User: The target is the S-Ena type endospore appendage from Paenibacillus: MSLSGEIFFDPKTGLENLTIWSSINNKELHTSITIYNDQKNTTSLLVHIFYNDGSYIFPVYPGNSRACSCQNITQIIVAPESEITNNCSGKFIMEIF

The starting antibody Fv, numbered sequentially along each chain, is: VH: DVQLQESGPSLVKPSQTLSLTCSVTGDSFTRYLWSWIRKFPGNRLEYMGFVLQEGAPQYNPSLKSRISITRDTSKNQYYLDLNSVTTEDTATYYCANGLPEYWGQGTLVTVSA VL: DIVLTQSPATLSVTPGNSVSLSCRASQSVEDFLHWYQQKSHESPRLLIKYATERLSGIPSRFSGSGSGTDFTLSINSVETEDFGMYFCQQLYDSSFTFGGGTKLEIK

Computed backbone of the complex, before any changes:
Amino acid sequence: MSLSGEIFFDPKTGLENLTIWSSINNKELHTSITIYNDQKNTTSLLVHIFYNDGSYIFPVYPGNSRACSCQNITQIIVAPESEITNNCSGKFIMEIF
Amino acid sequence: DVQLQESGPSLVKPSQTLSLTCSVTGDSFTRYLWSWIRKFPGNRLEYMGFVLQEGAPQYNPSLKSRISITRDTSKNQYYLDLNSVTTEDTATYYCANGLPEYWGQGTLVTVSA
Amino acid sequence: DIVLTQSPATLSVTPGNSVSLSCRASQSVEDFLHWYQQKSHESPRLLIKYATERLSGIPSRFSGSGSGTDFTLSINSVETEDFGMYFCQQLYDSSFTFGGGTKLEIK
């Protein structure tokens, strides 16, 4: 199953983070997520991956894509790393096996 | 700039709940990760956990059974509750924001009978 | 838990000399490693994020290097305001563990 979408933060709304996926199913599902941070953005996008009893967080720098393959992901959250003064945009592609 | 300030009691008795408030002020975009960190005597730092604008908080596994971090965005505040404290919980408590780039001044909490 | 071991525990240096501080992780943390400075009676200050990225306003004499398990904070030509504690922190797992710190003191 493939999902894709836009990531968008408008500094006027005060939105701090965006949940791009969540799951109530705890079965063994393999997930691949790719995040693209628009090269015009002035900040990294933080990608916060939650799984079972843990999580980890990594940056995607402007103009770059970064992918992660994980099992049993319960939630994926994206947020600007730094304060934004202009719109901050990106894209994601998610594959579930 | 974001400014953070801890407030709460400086002395707590063993077995009680330690409750602290972080007040957030300043001209700021609200940042991801609103956290509590403590520094023990002897200069050891421990990341306690964080809360988000939405969603469940995440806690250091060593504290998960005793800790609660909550946020009230209408007051620009977030809170730490640490249950069943012992003298080993004596530390300087910091609220922090980001990864974190922004720290409060810290408040010393002594757990003593 | 991921353990971060900082060495040396104390480093004595004459101002003007250069130093390197070590942080070793018990398992790979990729580049998810931060460095902090804490002077007496102050809050920690983030110097380097993601192993090598110096924050805006941090003097260029500070630099970070390493990946995986071995990380170094270098200070070229130490100045008197640089004395204090230095901590590393990993963000690879949810414990977000700190190292035990290195005290940088005047010789």

Reply: Every structure and outcome here is a computed prediction, not a laboratory measurement.

User: What do heavy E54T and light Y50I do?

Reply: Heavy E54 grazes target N17, and light Y50 rests on target P59. Predicted binding is reduced. The antibody shifts, light I50 meets target Y61, and heavy T54 has no lasting contact. Losing the ring may matter, but the mutations are not separated.

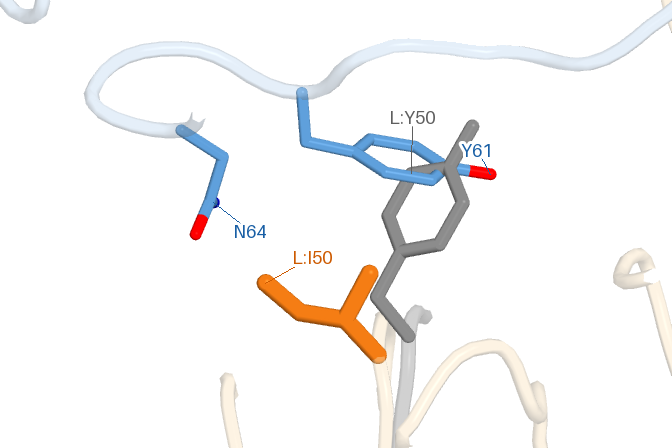
Light Y50I near target Y61 and N64, with the old side chain gray, the new orange and target residues blue. Dashes in these pictures mark polar contacts in a single prediction; a bond that most other predictions lack is treated as absent in the text.

User: And heavy W34Y with light K49P?

Reply: Heavy W34 brushes target E16, while light K49 forms a salt bridge with target E81. This variant is predicted to bind far more weakly. It cannot be placed reliably; proline removes the positive charge and may distort the framework.

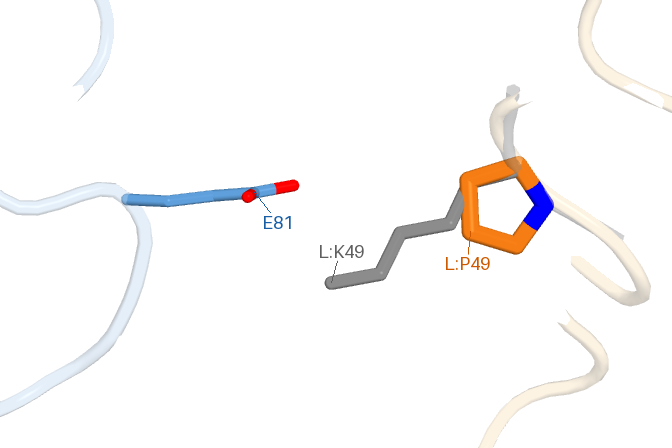
Light K49P beside target E81, overlaid on the earlier pose.

User: What about heavy F29V with light E53Q?

Reply: Heavy F29 lies against target E83, and light E53 hydrogen-bonds to target Y61. The pair is predicted to weaken binding. Heavy V29 loses steady contact, and light Q53 touches Y61 without the bond. Heavy Y32 also loses some packing, suggesting a less well supported loop.

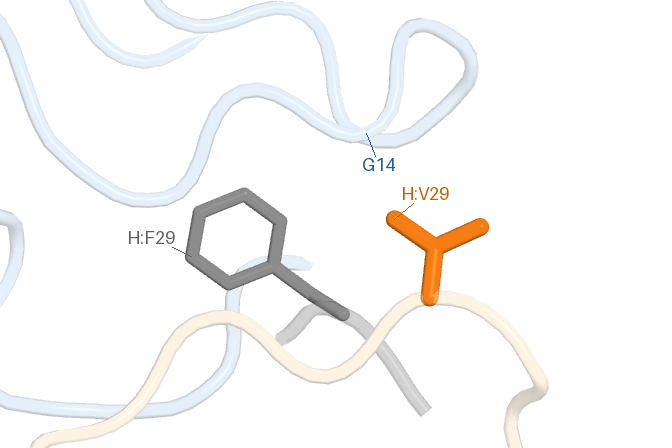
Heavy F29V near target G14.

User: Suppose heavy F29V comes with heavy Y32G?

Reply: Besides the heavy F29 contact with target E83, heavy Y32 touches target N17, L46, H48, I57, I77 and A79, hydrogen-bonding to H48. Predicted binding is greatly reduced. No dependable pose emerges, plausibly because glycine cannot cover this largely hydrophobic patch, though F29V may contribute.

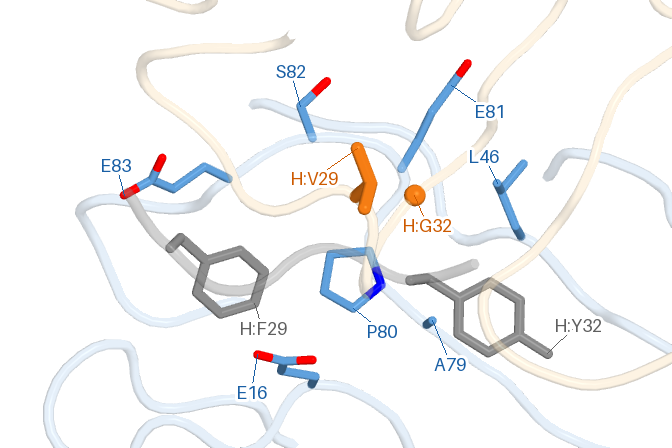
Heavy Y32G and F29V, with target residues including L46, A79 and E83.

User: How does heavy G55D fare?

Reply: This CDR-H2 glycine has no stable target contact. The variant is expected to be a weaker binder. Aspartate gains no partner, and heavy Y32 loses packing against target H48 and I57, so the effect seems indirect.

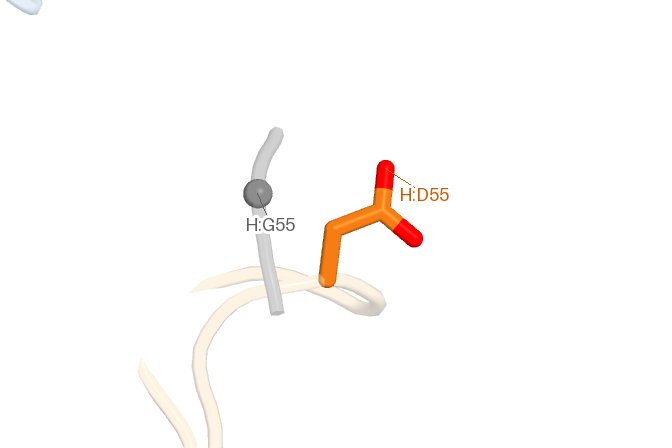
Heavy G55D, with no target residue close enough to draw.

User: What happens with heavy Q53N and light S94T?

Reply: Heavy Q53 hydrogen-bonds to the backbone of target E16; light S94 touches target G54 and pairs backbones with target S55. Predicted binding is sharply reduced. The pose is too uncertain to read, but the shorter asparagine might fail to reach E16.

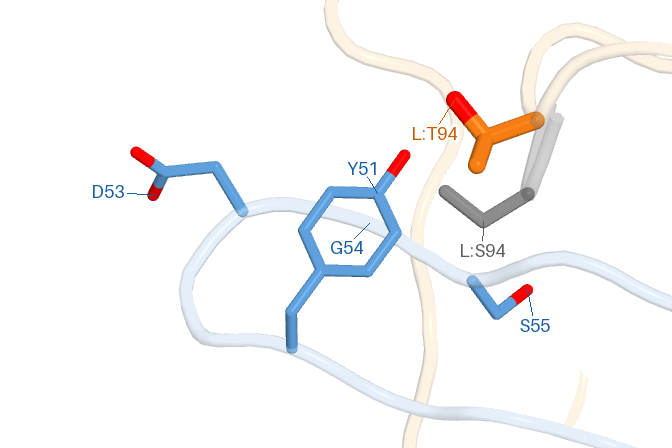
Light S94T near target Y51, D53, G54 and S55.

User: And light S94T alone?

Reply: The serine again starts against target G54 and S55. This mutation is predicted to weaken binding, though less than the pair. Threonine keeps the backbone bond but leans on S55 instead of G54, perhaps to fit its extra methyl. Heavy Q53N therefore probably added harm.

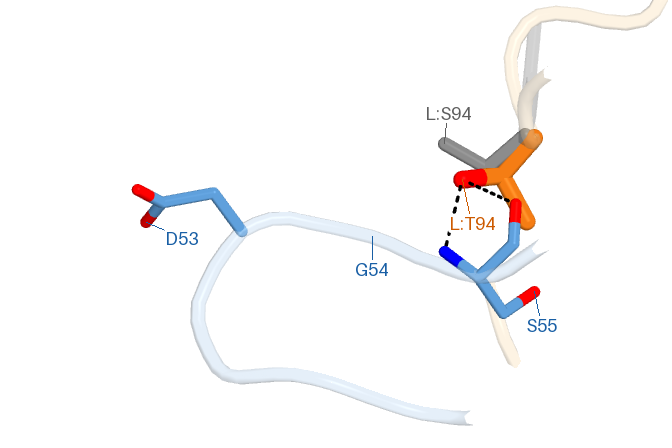
Light S94T beside target D53, G54 and S55.

User: What do heavy Q58R and light Y50W do?

Reply: In the starting design, still the running best, heavy Q58 touches target F50 and light Y50 touches target P59. The variant is predicted to bind more tightly, and both mutations carry forward. Heavy R58 keeps its contact and hydrogen-bonds to the backbone of target G54. Light W50 spans target L46 and P59 and hydrogen-bonds to target E81. Its broad ring and NH seem suited to a hydrophobic patch with an acidic edge.

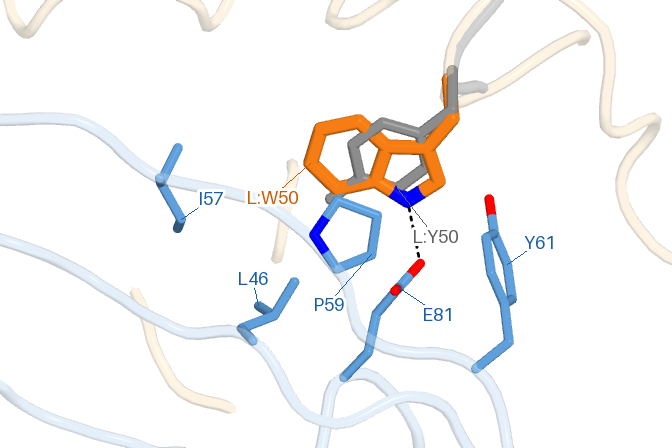
Light Y50W among target L46, I57, P59, Y61 and E81.

User: From there, what about heavy E54N with light E30M?

Reply: Heavy E54 skims target N17, and light E30 skims target R66. Predicted binding is reduced. Heavy N54 just reaches target Q75, while light M30 finds no steady partner. Heavy Q53 and R71 lose their bonds to target E16, which may explain the decline.

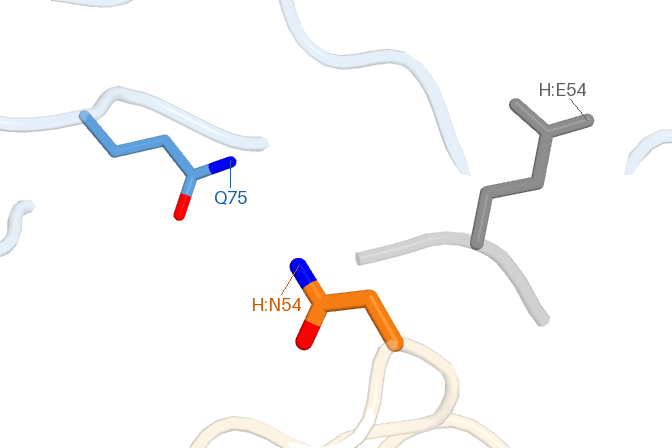
Heavy E54N near target Q75.

User: How about light F32L?

Reply: Light F32 sits against target Y56 and F58. Predicted binding is improved, and the mutation joins the running best. Leucine keeps both contacts and light E30 now reaches Y56, although light S94 loses its backbone bond. A smaller hydrophobic side chain may let CDR-L1 settle closer.

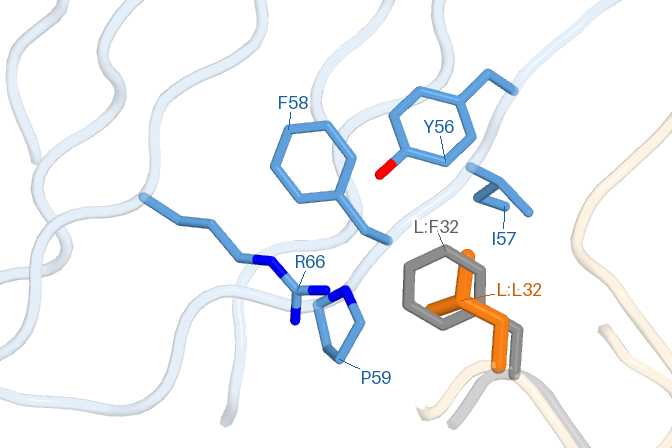
Light F32L with target Y56, I57, F58, P59 and R66.

User: What if light W50Y restores the tyrosine?

Reply: Light W50 covers target L46, P59 and E81, hydrogen-bonding to E81. The reversion is expected to be a weaker binder. Tyrosine retains only P59, suggesting that tryptophan's reach and bond matter in their own right.

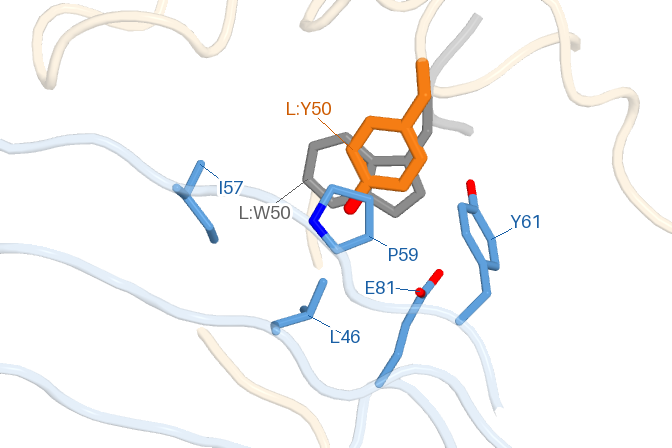
Light W50Y among target L46, I57, P59, Y61 and E81.

User: And light D31Y with light L32V?

Reply: Light D31 forms a salt bridge with target R66, and light L32 touches target Y56 and F58. Predicted binding is essentially unchanged, so neither is kept. Light Y31 makes no lasting contact, and V32 only brushes the target. New packing, including light W50 on target F58, may compensate.

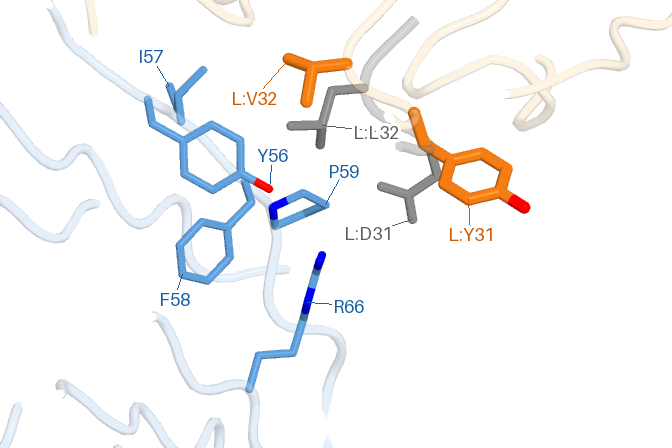
Light L32V and D31Y, with target residues including Y56, F58 and R66.

User: What follows from heavy T30R with light W50V?

Reply: Heavy T30 makes a backbone hydrogen bond with target E16, and light W50 covers target L46, P59 and E81. The pair is predicted to weaken binding greatly. Heavy R30 gains a salt bridge to E16, but light V50 meets only target Y61 and the antibody shifts. Valine is probably too small to replace the ring.

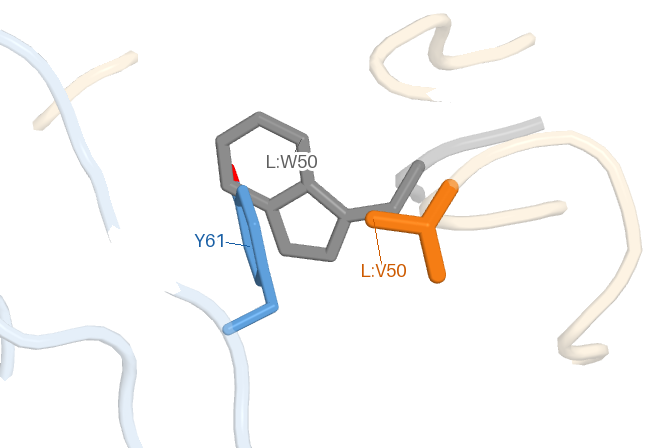
Light W50V near target Y61.

User: What does light E53Q do alone?

Reply: Light E53 hydrogen-bonds to target Y61 but lies near the similarly charged target E81. Predicted binding is about the same, and the running best stays. Glutamine rests on Y61 without the bond, perhaps trading it for less repulsion.

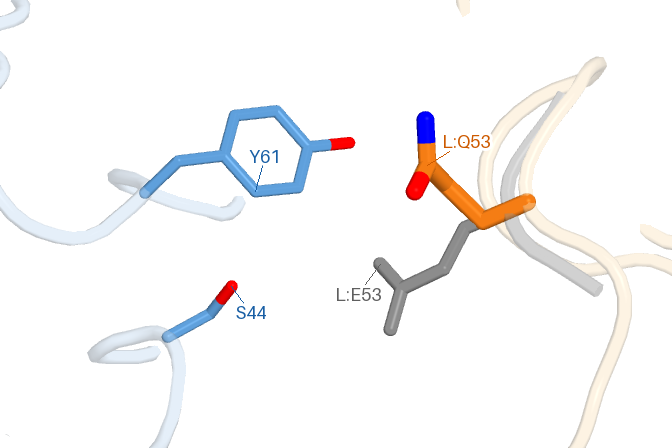
Light E53Q beside target S44 and Y61.

User: How does heavy G55D fare on this running best?

Reply: The glycine still has no steady partner. This time predicted binding holds level, and the mutation is not kept. Aspartate now hydrogen-bonds to target Q75, possibly offsetting the cost seen in the earlier step.

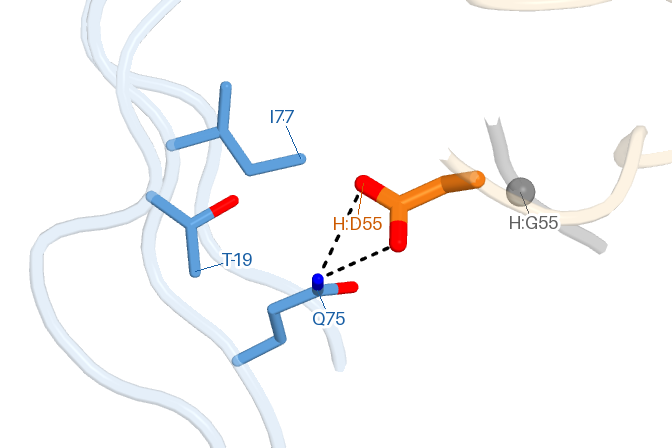
Heavy G55D near target T19, Q75 and I77.

User: And heavy F29I?

Reply: Heavy F29 now only grazes target E16. The variant is expected to bind about as tightly, so phenylalanine stays. Isoleucine merely brushes target E83, suggesting little direct role for either side chain here.

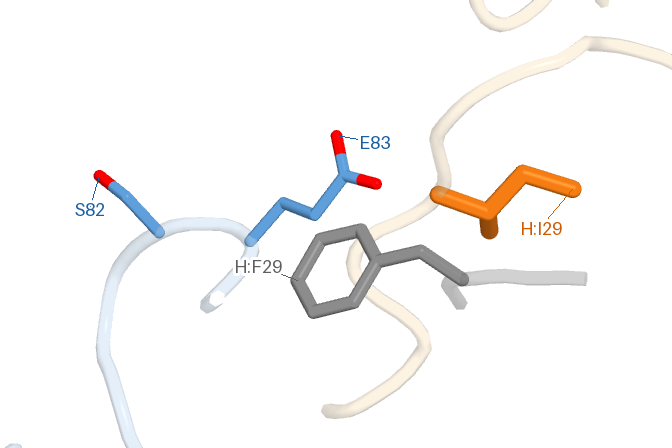
Heavy F29I beside target S82 and E83.

User: What about heavy T30S with light D93L?

Reply: Heavy T30 has its backbone bond with target E16, and light D93 skims target S55. The variant is predicted to bind more weakly. Heavy S30 touches E16 without that bond, and light L93 remains peripheral. The lost bond may contribute, as may light E53 losing its bond to target Y61.

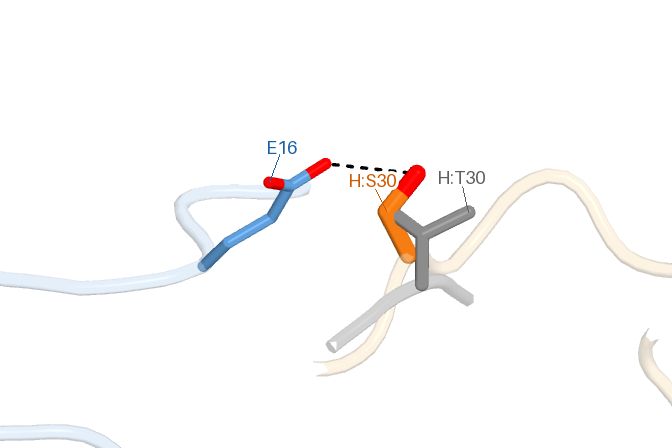
Heavy T30S beside target E16.

User: Which design is best overall?

Reply: The one with heavy Q58R, light Y50W and light F32L is predicted to bind far more tightly than the start, with moderate confidence in its interface: VH: DVQLQESGPSLVKPSQTLSLTCSVTGDSFTRYLWSWIRKFPGNRLEYMGFVLQEGAPRYNPSLKSRISITRDTSKNQYYLDLNSVTTEDTATYYCANGLPEYWGQGTLVTVSA VL: DIVLTQSPATLSVTPGNSVSLSCRASQSVEDLLHWYQQKSHESPRLLIKWATERLSGIPSRFSGSGSGTDFTLSINSVETEDFGMYFCQQLYDSSFTFGGGTKLEIK

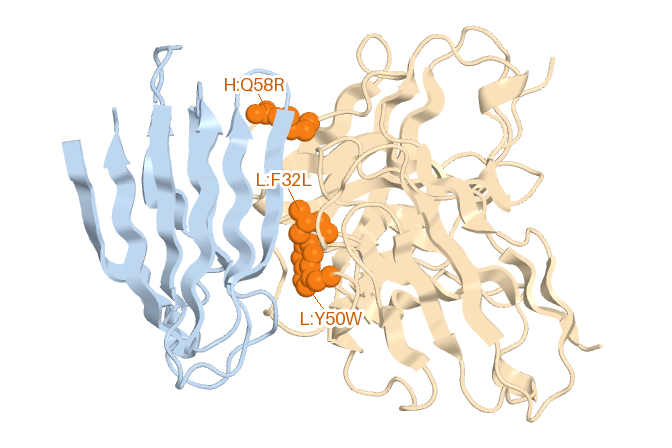
The final complex, with the target pale blue, the binder pale orange and the mutated side chains as orange spheres.

User: What does this target want from a binder?

Reply: The predictions favor hydrophobic cover across its strands: tryptophan at light 50 over target L46, P59 and E81, leucine over phenylalanine at light 32 against target Y56 and F58, and probably tyrosine at heavy 32 on target H48, I77 and A79. Heavy F50 and R58 both meet target F50, though the arginine's own benefit is not isolated.

Around that core, they favor polar partners for the acidic loops: heavy Q53 and T30 at target E16, and light K49 at target E81, although this evidence comes from paired mutations.

They disfavor smaller residues at light 50 and threonine at light 94 and, less certainly, glycine at heavy 32, asparagine at heavy 53 and proline at light 49.